Target, a DNA-binding Lrp family transcriptional regulator from Rhizobiaceae (possibly one domain of it): MKPIFVQLQCAPGKTYEVADALYATELISELYSTSGDYDLLLKIYVDSEEDIGKFINDHVASIPGIVRSLTTLTFRAF
Starting binder, a nanobody: EVQLVESGGGLVQAGGSLRLSCVASGITLSDKGMAWYRQPPGNERDWVATIRRKGTRYADSVKGRFTVSRDNAKNTLYLQMNSLEPEDTATYYCWDPRNSIWGQGTLVTVSS

Structure prediction before any mutation:
């Protein structure tokens, strides 16, 4: 099982409620607020047999208050 | 099949109180993260409150007036709404973030 990372841009004033919703899923390994163009960075472990796009759409991108997301797949941990 | 069914909405005068219920089937609510949202007429869905194992958070507009609770034996989530204002008029939804499942909503109308 390899981690993936997702950066989320939230609508103005919505970051804390989005973070609460993400925690409420109990699917998120790590969650951080960040500076720059995105507001949140999260780390998720997804089963290698799962459709990652569908998983993100169903459990992350569907949360009210998210403007856009950027998913980063990983290949190797050093 | 997972379903969430809200009830308890209705017409109430400003200053009044209502308790909304969200009954779950196909899932167990105990310790599960759940949320309440509302959609005022002609507007987008707004966050009201989120309940998690570690605590409950509320939107600033409802703090001190609304309380979320659950009854694990009845598999039911509640929203106690006190000191209602006309601006609280909306359709209220419960939401299961993990499964991305919404209830059908229950209408609350607060008259002045």
């Amino acid at each position: 099982m390899k981690p993936i990372f997702v950066q989320l841009q939230c609508a103005p004033g919505k970051t804390y409620e989005v973070a609460d919703a993400l925690y409420a899923t109990e699917l998120i390994s790590e969650l951080y607020s960040t500076s720059g163009d995105y507001d949140l960075l999260l780390k998720i472990y997804v089963d290698s047999e799962e459709d990652i796009g569908k998983f993100i759409n169903d459990h992350v991108a569907s949360i009210p208050g998210i403007v856009r997301s950027l998913t980063t797949l990983t290949f190797r941990a050093f | 099949e997972v379903q969430l069914v809200e009830s308890g909405g209705g017409l109430v005068q400003a200053g009044g109180s209502l308790r909304l219920s969200c009954v779950a089937s196909g899932i167990t609510l105990s310790d599960k993260g759940m949320a309440w949202y509302r959609q005022p007429p002609g507007n987008e869905r707004d966050w009201v409150a989120t309940i998690r194992r570690k605590g409950t958070r509320y939107a600033d507009s409802v703090k001190g007036r609304f309380t979320v609770s659950r009854d694990n034996a009845k598999n039911t989530l509640y929203l106690q709404m006190n000191s209602l204002e006309p601006e609280d008029t909306a359709t209220y939804y419960c939401w299961d973030p993990r499964n991305s499942i919404w209830g059908q909503g229950t209408l609350v109308t607060v008259s002045s």

Nothing below was tested at the bench: the structures and the binding outcomes alike are computer predictions. Residues are numbered sequentially along each chain as shown, so the nanobody positions won't match the usual antibody schemes.

The site on the target is made mostly of helix surface, with loop residues at its edges. One part mixes acidic residues (Glu17, Asp20 and, in a loop, Glu26) with Tyr23 and the small Ala21 and Ala24. Another offers polar groups from Asp58, His59 and Ser62, next to the greasy loop pair Ile63 and Pro64.

In the starting model, the nanobody's CDR2 put Arg52 against Tyr23 and Ala24, while Arg57 formed a salt bridge with Asp20. In CDR3, Trp95 sat on Ala21, Ile63 and Pro64, Pro97 on Ala24 and Thr25, and Arg98 against Thr25 and Leu27. Arg98 also made a hydrogen bond to His59 through its own backbone, and Ser100 made one to Ser62. From the framework, Tyr37 and Trp102 rested on Pro64 and Trp47 on Glu17. That was the first baseline, and each design below is compared with the best one so far.

Design 1: Asn99Ser

Asn99Ser, in CDR3, is predicted to impair binding, so the baseline stayed as it was. Asn99 had no lasting contact with the target, and Ser99 could not be placed with confidence. Both side chains are small and polar, and the contacts don't explain the drop.

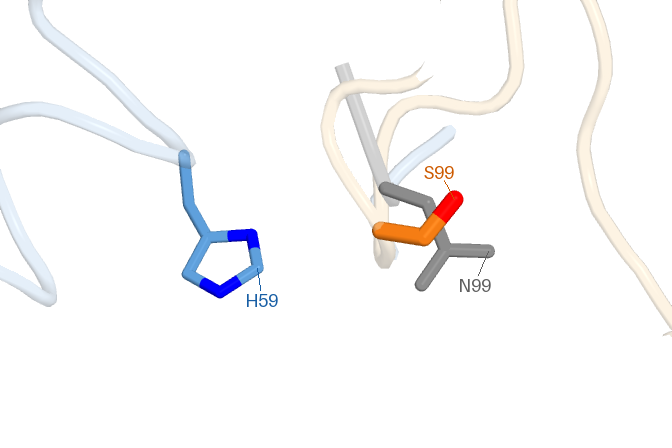
Asn99Ser, with the old binder side chain in gray, the new one in orange and the target's His59 in blue. Each close-up shows one of several predicted models, with close polar atoms joined by dashes; the text goes by what most predictions agree on, which may be fewer bonds.

Design 2: Arg53Gly

With Arg53Gly in CDR2, the nanobody is expected to be a weaker binder, and the change was dropped. Arg53 had only brushed against the target's Glu26, and Gly53 touched nothing consistently. Nearby, the binder's Arg52 lost its packing on Ala24. Removing a positive charge close to an acidic residue probably didn't help.

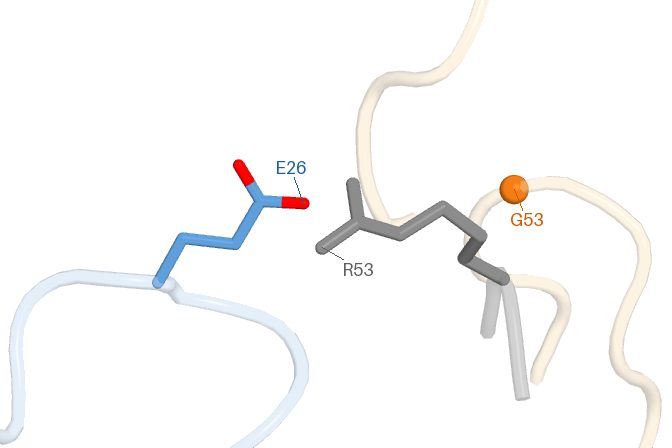
Arg53Gly on the binder, shown near Glu26 of the target.

Design 3: Arg57Tyr + Trp95Glu + Arg98Leu

Predicted affinity decreases sharply with Arg57Tyr, Trp95Glu and Arg98Leu together, and the baseline was kept. Arg57 had paired with Asp20, Trp95 had covered Ala21, Ile63 and Pro64, and Arg98 had packed on Thr25 and Leu27. None of the replacements had a reliable modelled position. Putting a charged Glu where Trp had met a greasy patch looks like a poor match, but the three changes came together, so the blame can't be divided.

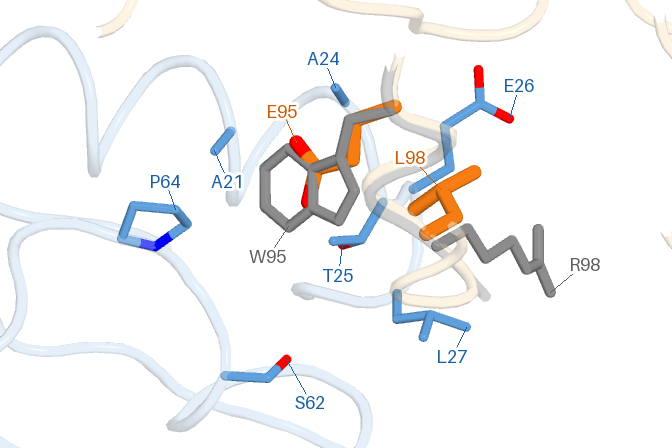
Trp95Glu and Arg98Leu laid onto the earlier design's pose, with target residues including Ala21, Thr25, Leu27 and Pro64.

Design 4: Ser100Asn

Ser100Asn, in CDR3, is predicted to improve binding, and it became part of the new baseline. Ser100 had made a hydrogen bond to the target's Ser62. Asn100 kept that bond, packed against Asp58 and used its side chain to hydrogen-bond with the backbone of Asp58. A likely reason is that Asn is still polar and uncharged but a little longer, so it could reach more of this polar spot.

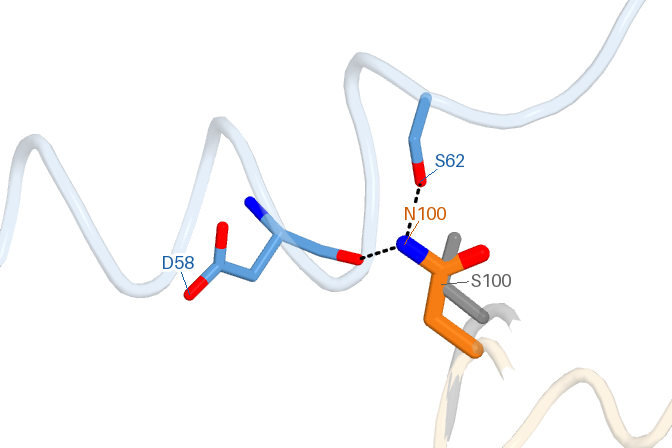
Ser100Asn on the binder, with Asp58 and Ser62 of the target.

Design 5: Gly33Asn

The modelled interaction gets stronger with Gly33Asn in CDR1, and this change was carried forward too. Gly33 had barely met Ala24; Asn33 packed on it and made a side-chain hydrogen bond to its backbone. The surroundings shifted as well. Arg45 now rested on Pro64, Thr50 hydrogen-bonded to Asp20, and Arg52 gave up Ala24 for a salt bridge with Asp20, while Arg57 lost its packing on Asp20 and Trp95 its packing on Pro64. The gain probably owes something to the polar side chain that Gly lacks.

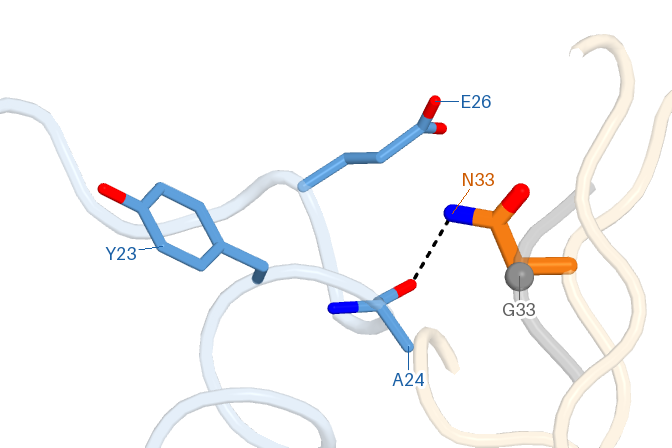
Gly33Asn on the binder, with Tyr23, Ala24 and Glu26 of the target.

Design 6: Asn33Val + Arg52Tyr + Asn100Leu

Asn33Val, Arg52Tyr and Asn100Leu, made together, are predicted to be very harmful, so the baseline was unchanged. Before, Asn33 bonded to the backbone of Ala24, Arg52 held Asp20 through a salt bridge and a hydrogen bond to its backbone, and Asn100 did its work at Asp58. Afterward, no dependable position was modelled for any of the three. All the replacements gave up polar or charged groups that had been in use, which may be the common thread, though this design can't say which loss mattered most.

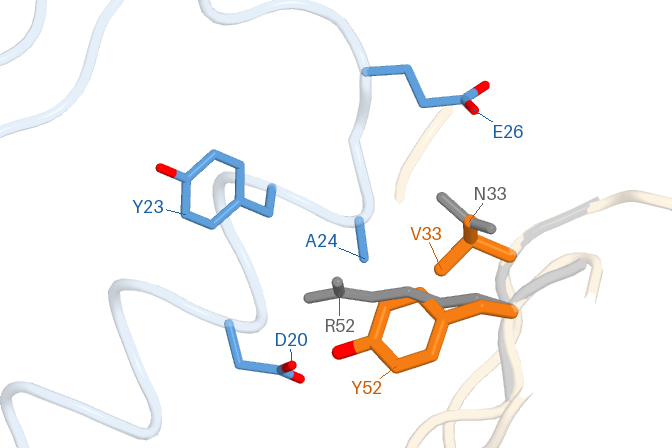
Asn33Val and Arg52Tyr laid onto the earlier design's pose, with Asp20, Tyr23, Ala24 and Glu26 of the target.

Design 7: Arg52Phe + Arg57Lys + Asn99Arg

The combination of Arg52Phe, Arg57Lys and Asn99Arg is expected to be a stronger binder, and all three changes entered the baseline. Phe52 swapped Arg52's bonds to Asp20 for packing on Tyr23 and Ala24. Lys57 kept the salt bridge with Asp20 and also packed on it. Arg99, like Asn99, only grazed His59. Around them, Asn33 gained a hydrogen bond to Glu26, Arg53 a salt bridge with Glu26, and Arg98 a side-chain hydrogen bond to Glu26's backbone, while Thr50 lost its bond to Asp20. An aromatic ring beside Tyr23 and Ala24 is a plausible contributor, but the changes were not separated.

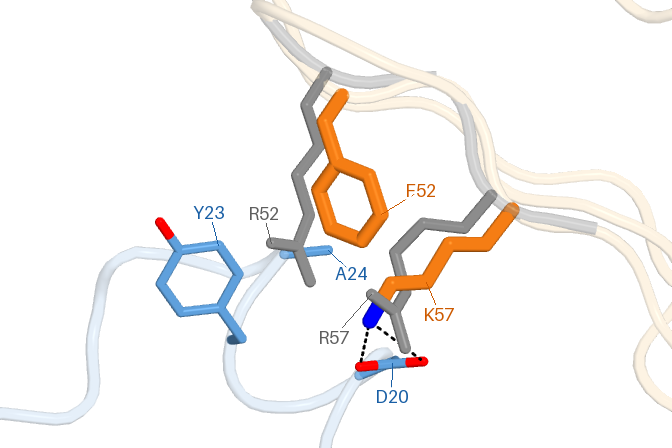
Arg52Phe and Arg57Lys on the binder, with Asp20, Tyr23 and Ala24 of the target.

Design 8: Asn100Tyr

Asn100Tyr is predicted to impair binding severely, and it was not kept. Asn100 had been hydrogen-bonded to Ser62 and to the backbone of Asp58 while packing on Asp58. Tyr100 had no pose worth trusting, so its own contacts are unknown. Tyr is much bulkier than Asn, and the spot may not have room for it.

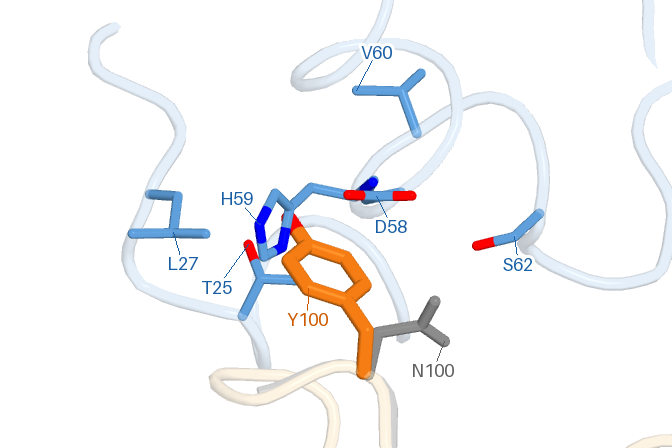
Asn100Tyr laid onto the earlier design's pose, with target residues including Asp58, His59 and Ser62.

Design 9: Asn33Ala

For Asn33Ala, predicted affinity decreases by a large margin, and the baseline kept its Asn. This is an informative comparison because Ala33 still packed on Ala24. What disappeared were the side chain's hydrogen bonds, to the backbone of Ala24 and to Glu26. That suggests the polar group of Asn33 counted for more than simply filling the space.

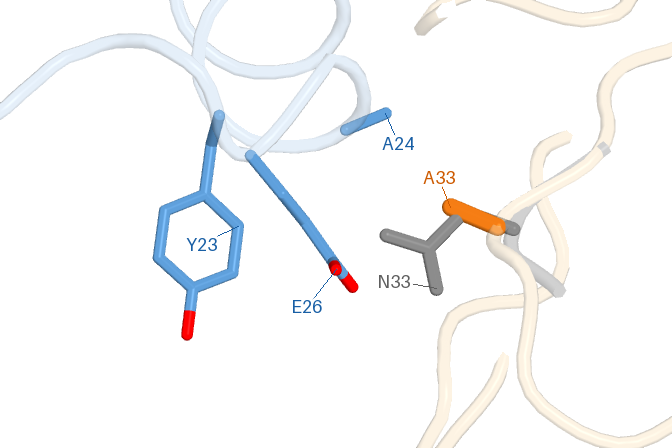
Asn33Ala on the binder, with Tyr23, Ala24 and Glu26 of the target.

Design 10: Arg98Glu

Arg98Glu, in CDR3, is expected to be a much weaker binder, and Arg98 stayed. Arg98 had packed on Leu27 and hydrogen-bonded through its side chain to the backbone of Glu26. No firm placement emerged for Glu98. The change reversed the charge right beside the acidic Glu26, so repulsion is a reasonable guess.

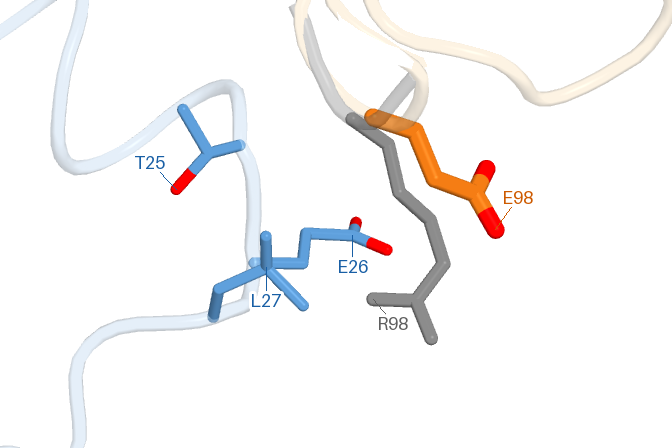
Arg98Glu laid onto the earlier design's pose, with Thr25, Glu26 and Leu27 of the target.

Design 11: Phe52Ile

The modelled interaction gets far weaker with Phe52Ile, so Phe52 remained in the baseline. Phe52 had been lying against Tyr23 and Ala24, whereas the model was unsure where Ile52 would go. Both side chains are greasy, which hints that the flat aromatic ring, and not just its dislike of water, was useful next to Tyr23.

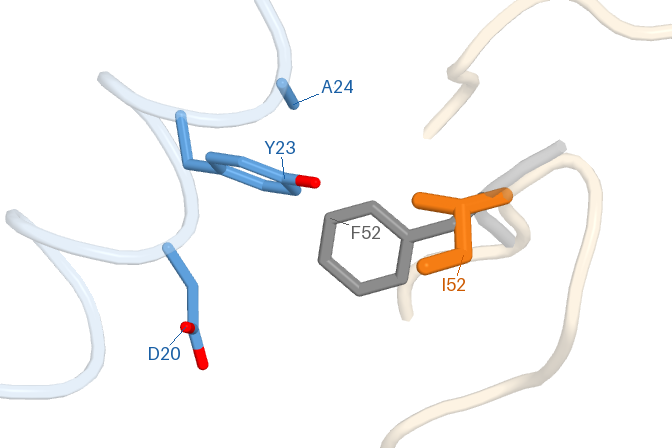
Phe52Ile laid onto the earlier design's pose, with Asp20, Tyr23 and Ala24 of the target.

Design 12: Asn100Leu

Asn100Leu is predicted to be strongly harmful on its own, and it was left out. Asn100's bonds to Ser62 and the backbone of Asp58 can't be made by a Leu side chain, and Leu100 had no well-defined position. Leu is similar in size to Asn but not polar, so lost polarity is the likely problem. This change was also in design 6, and may have accounted for much of that fall.

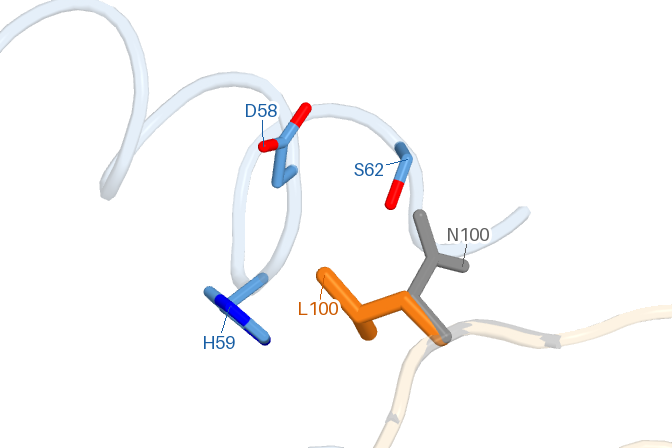
Asn100Leu laid onto the earlier design's pose, with Asp58, His59 and Ser62 of the target.

Design 13: Thr50Val + Trp95Ala + Pro97Asn

Together, Thr50Val, Trp95Ala and Pro97Asn are predicted to impair binding badly, and none was adopted. Thr50 had only skimmed Ala24, but Trp95 had covered Ala21 and Ile63, and Pro97 had packed on Ala24 and Thr25. The replacements could not be positioned with any certainty. Shrinking Trp95 to Ala removed a large greasy surface, a probable factor, although the shared test leaves each change's part open.

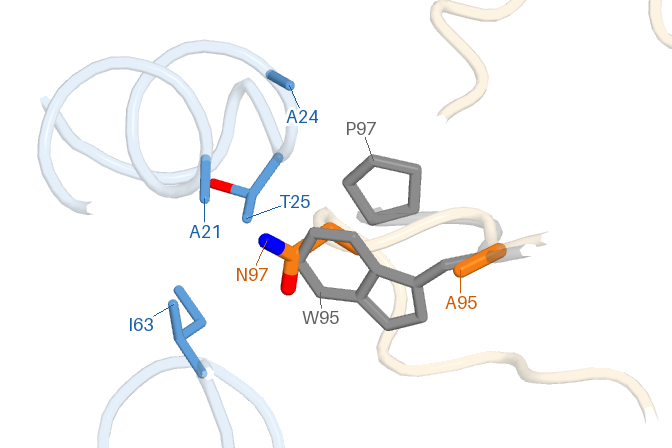
Trp95Ala and Pro97Asn laid onto the earlier design's pose, with Ala21, Ala24, Thr25 and Ile63 of the target.

Design 14: Trp95Tyr + Pro97Val + Arg98Asp

Trp95Tyr, Pro97Val and Arg98Asp as a set are expected to give a much weaker binder, so the baseline held. They replaced Trp95 on Ala21 and Ile63, Pro97 on Ala24 and Thr25, and Arg98 at Glu26 and Leu27. The model was not sure of any of the new residues. Asp98, like Glu98 before it, put a negative charge near Glu26, which may have contributed; the other two changes can't be judged separately.

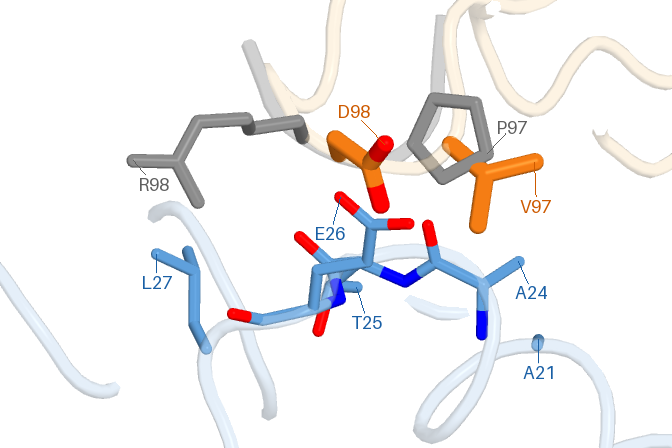
Pro97Val and Arg98Asp laid onto the earlier design's pose, with target residues including Ala24, Thr25, Glu26 and Leu27.

Design 15: Asn100Ile

With Asn100Ile, predicted affinity decreases heavily, and Asn100 was retained. The hydrogen bonds to Ser62 and the backbone of Asp58 were again at stake, and Ile100 had no clear place in the model. Like Leu, Ile offers no polar side-chain group, which probably explains much of the loss.

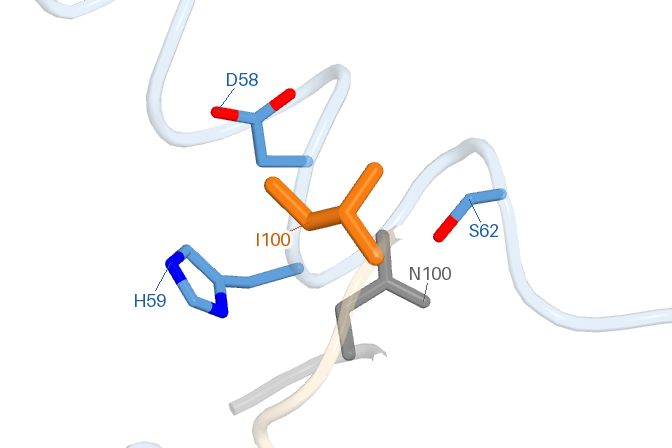
Asn100Ile laid onto the earlier design's pose, with Asp58, His59 and Ser62 of the target.

Design 16: Phe52Lys

Phe52Lys is predicted to be harmful, though less drastically than Phe52Ile, and it was not carried forward. Phe52 had packed on Tyr23 and Ala24, while Lys52 made only passing contact with Asp20 and Tyr23. Being near an acidic residue did not produce a steady salt bridge here, and the lost aromatic packing is the simplest explanation.

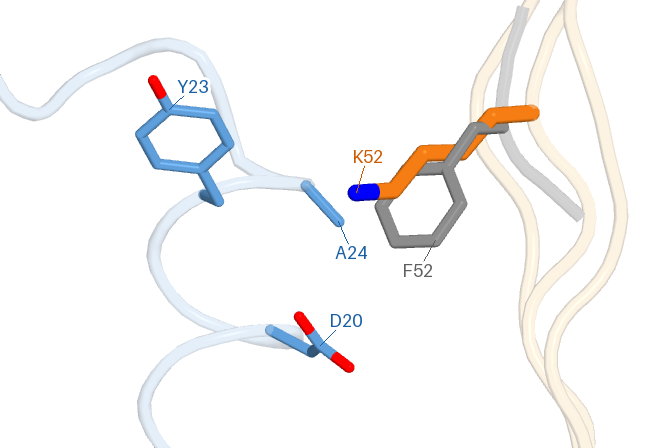
Phe52Lys on the binder, with Asp20, Tyr23 and Ala24 of the target.

Design 17: Pro97Leu

Pro97Leu is predicted to impair binding by a wide margin, so Pro97 stayed in the baseline. Leu97 still found greasy contacts, packing on Ala21 and Ala24 where Pro97 had packed on Ala24 and Thr25. Trp95 moved too, losing Ala21 and picking up Pro64. Leu97 may have taken over space that Trp95 had used, but the contacts alone don't account for so large a drop.

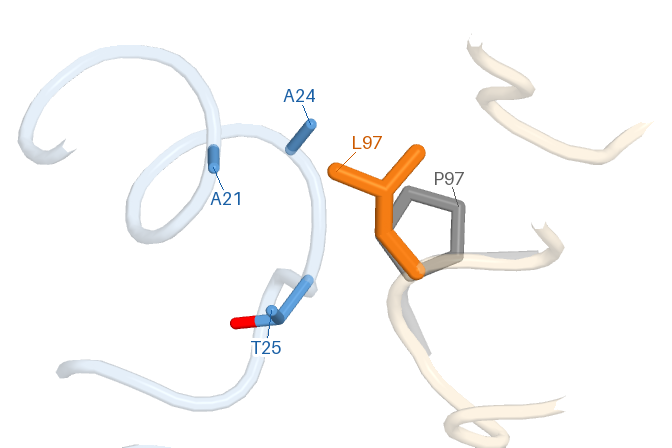
Pro97Leu on the binder, with Ala21, Ala24 and Thr25 of the target.

Design 18: Asn100Glu

The modelled interaction gets much weaker with Asn100Glu, and the baseline was unaltered. Asn100 had hydrogen-bonded to Ser62 and to the backbone of Asp58, and packed on Asp58. Glu100 was polar as well, but its placement was not reliable. It brought a negative charge up to the acidic Asp58, so repulsion is the likely trouble.

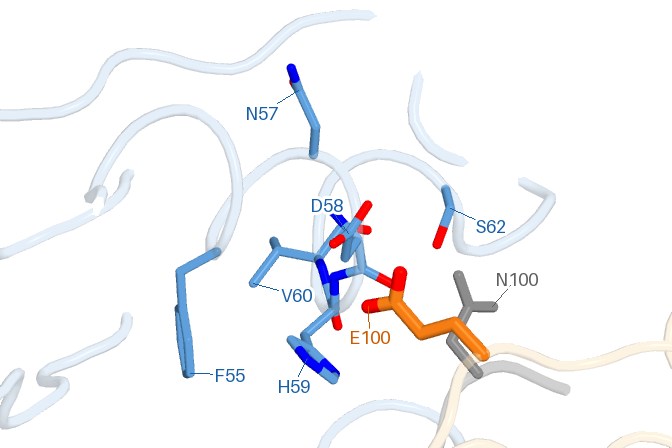
Asn100Glu laid onto the earlier design's pose, with target residues including Asp58, His59 and Ser62.

Design 19: Arg98Tyr + Arg99Lys + Asn100Tyr

Arg98Tyr, Arg99Lys and Asn100Tyr in one design are predicted to be very harmful, and the baseline was not replaced. Arg98 had served Glu26 and Leu27, Arg99 had scarcely touched His59, and Asn100 had bonded at Asp58 and Ser62. None of the new side chains settled into a credible position. Asn100Tyr had already been very harmful alone and could explain much of this, which leaves the other two changes unresolved.

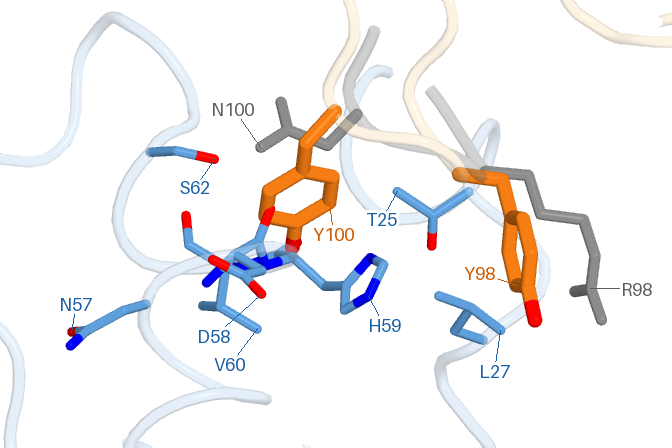
Arg98Tyr and Asn100Tyr laid onto the earlier design's pose, with target residues including Leu27, Asp58, His59 and Ser62.

The best design overall

The strongest predicted binder was design 7, which carried Gly33Asn, Arg52Phe, Arg57Lys, Asn99Arg and Ser100Asn relative to the start. It is predicted to bind far better than the starting nanobody, and its modelled interface is moderately confident.

Final sequence: EVQLVESGGGLVQAGGSLRLSCVASGITLSDKNMAWYRQPPGNERDWVATIFRKGTKYADSVKGRFTVSRDNAKNTLYLQMNSLEPEDTATYYCWDPRRNIWGQGTLVTVSS

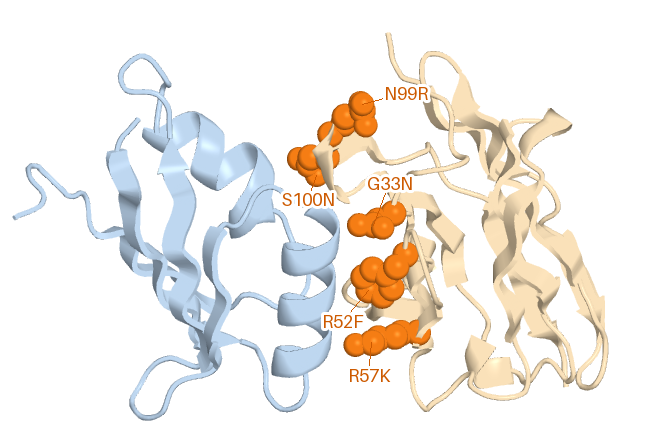
The whole final complex, with the target in pale blue, the binder in pale orange and the side chains that differ from the start as orange spheres.

What this target wants from a binder

The clearest lesson is at position 100. The predictions favored Asn there, a small, uncharged polar side chain that could serve both Ser62 and the backbone of Asp58. Ser was workable but weaker, and Tyr, Leu, Ile and Glu were each very harmful alone. Position 33 also favored Asn, for its hydrogen bonds to Glu26 and the backbone of Ala24; Gly and Ala both fell short.

At position 52, the predictions favored Phe against Tyr23 and Ala24 over Ile or Lys. Arg had worked there earlier by holding Asp20, and Tyr was tried only alongside other changes, so it remains an open question. Pro97 was better than Leu, while Asn and Val were never isolated there.

The acidic residues call for positive charge. Arg98 suited the area around Glu26 and Leu27, and Glu in its place was very harmful. Arg53 was worth keeping near Glu26, and Lys or Arg at 57 could pair with Asp20. Trp95 appears to suit the greasy patch of Ala21 and Ile63, but it was only ever changed in groups, so that advice is tentative. So is any preference for Arg99, which hardly touched the target. Tyr37, Arg45, Trp47 and Trp102 lined the interface without being varied.

What the predictions say to avoid is negative charge near Glu26 or Asp58, and greasy or bulky side chains in place of Asn100.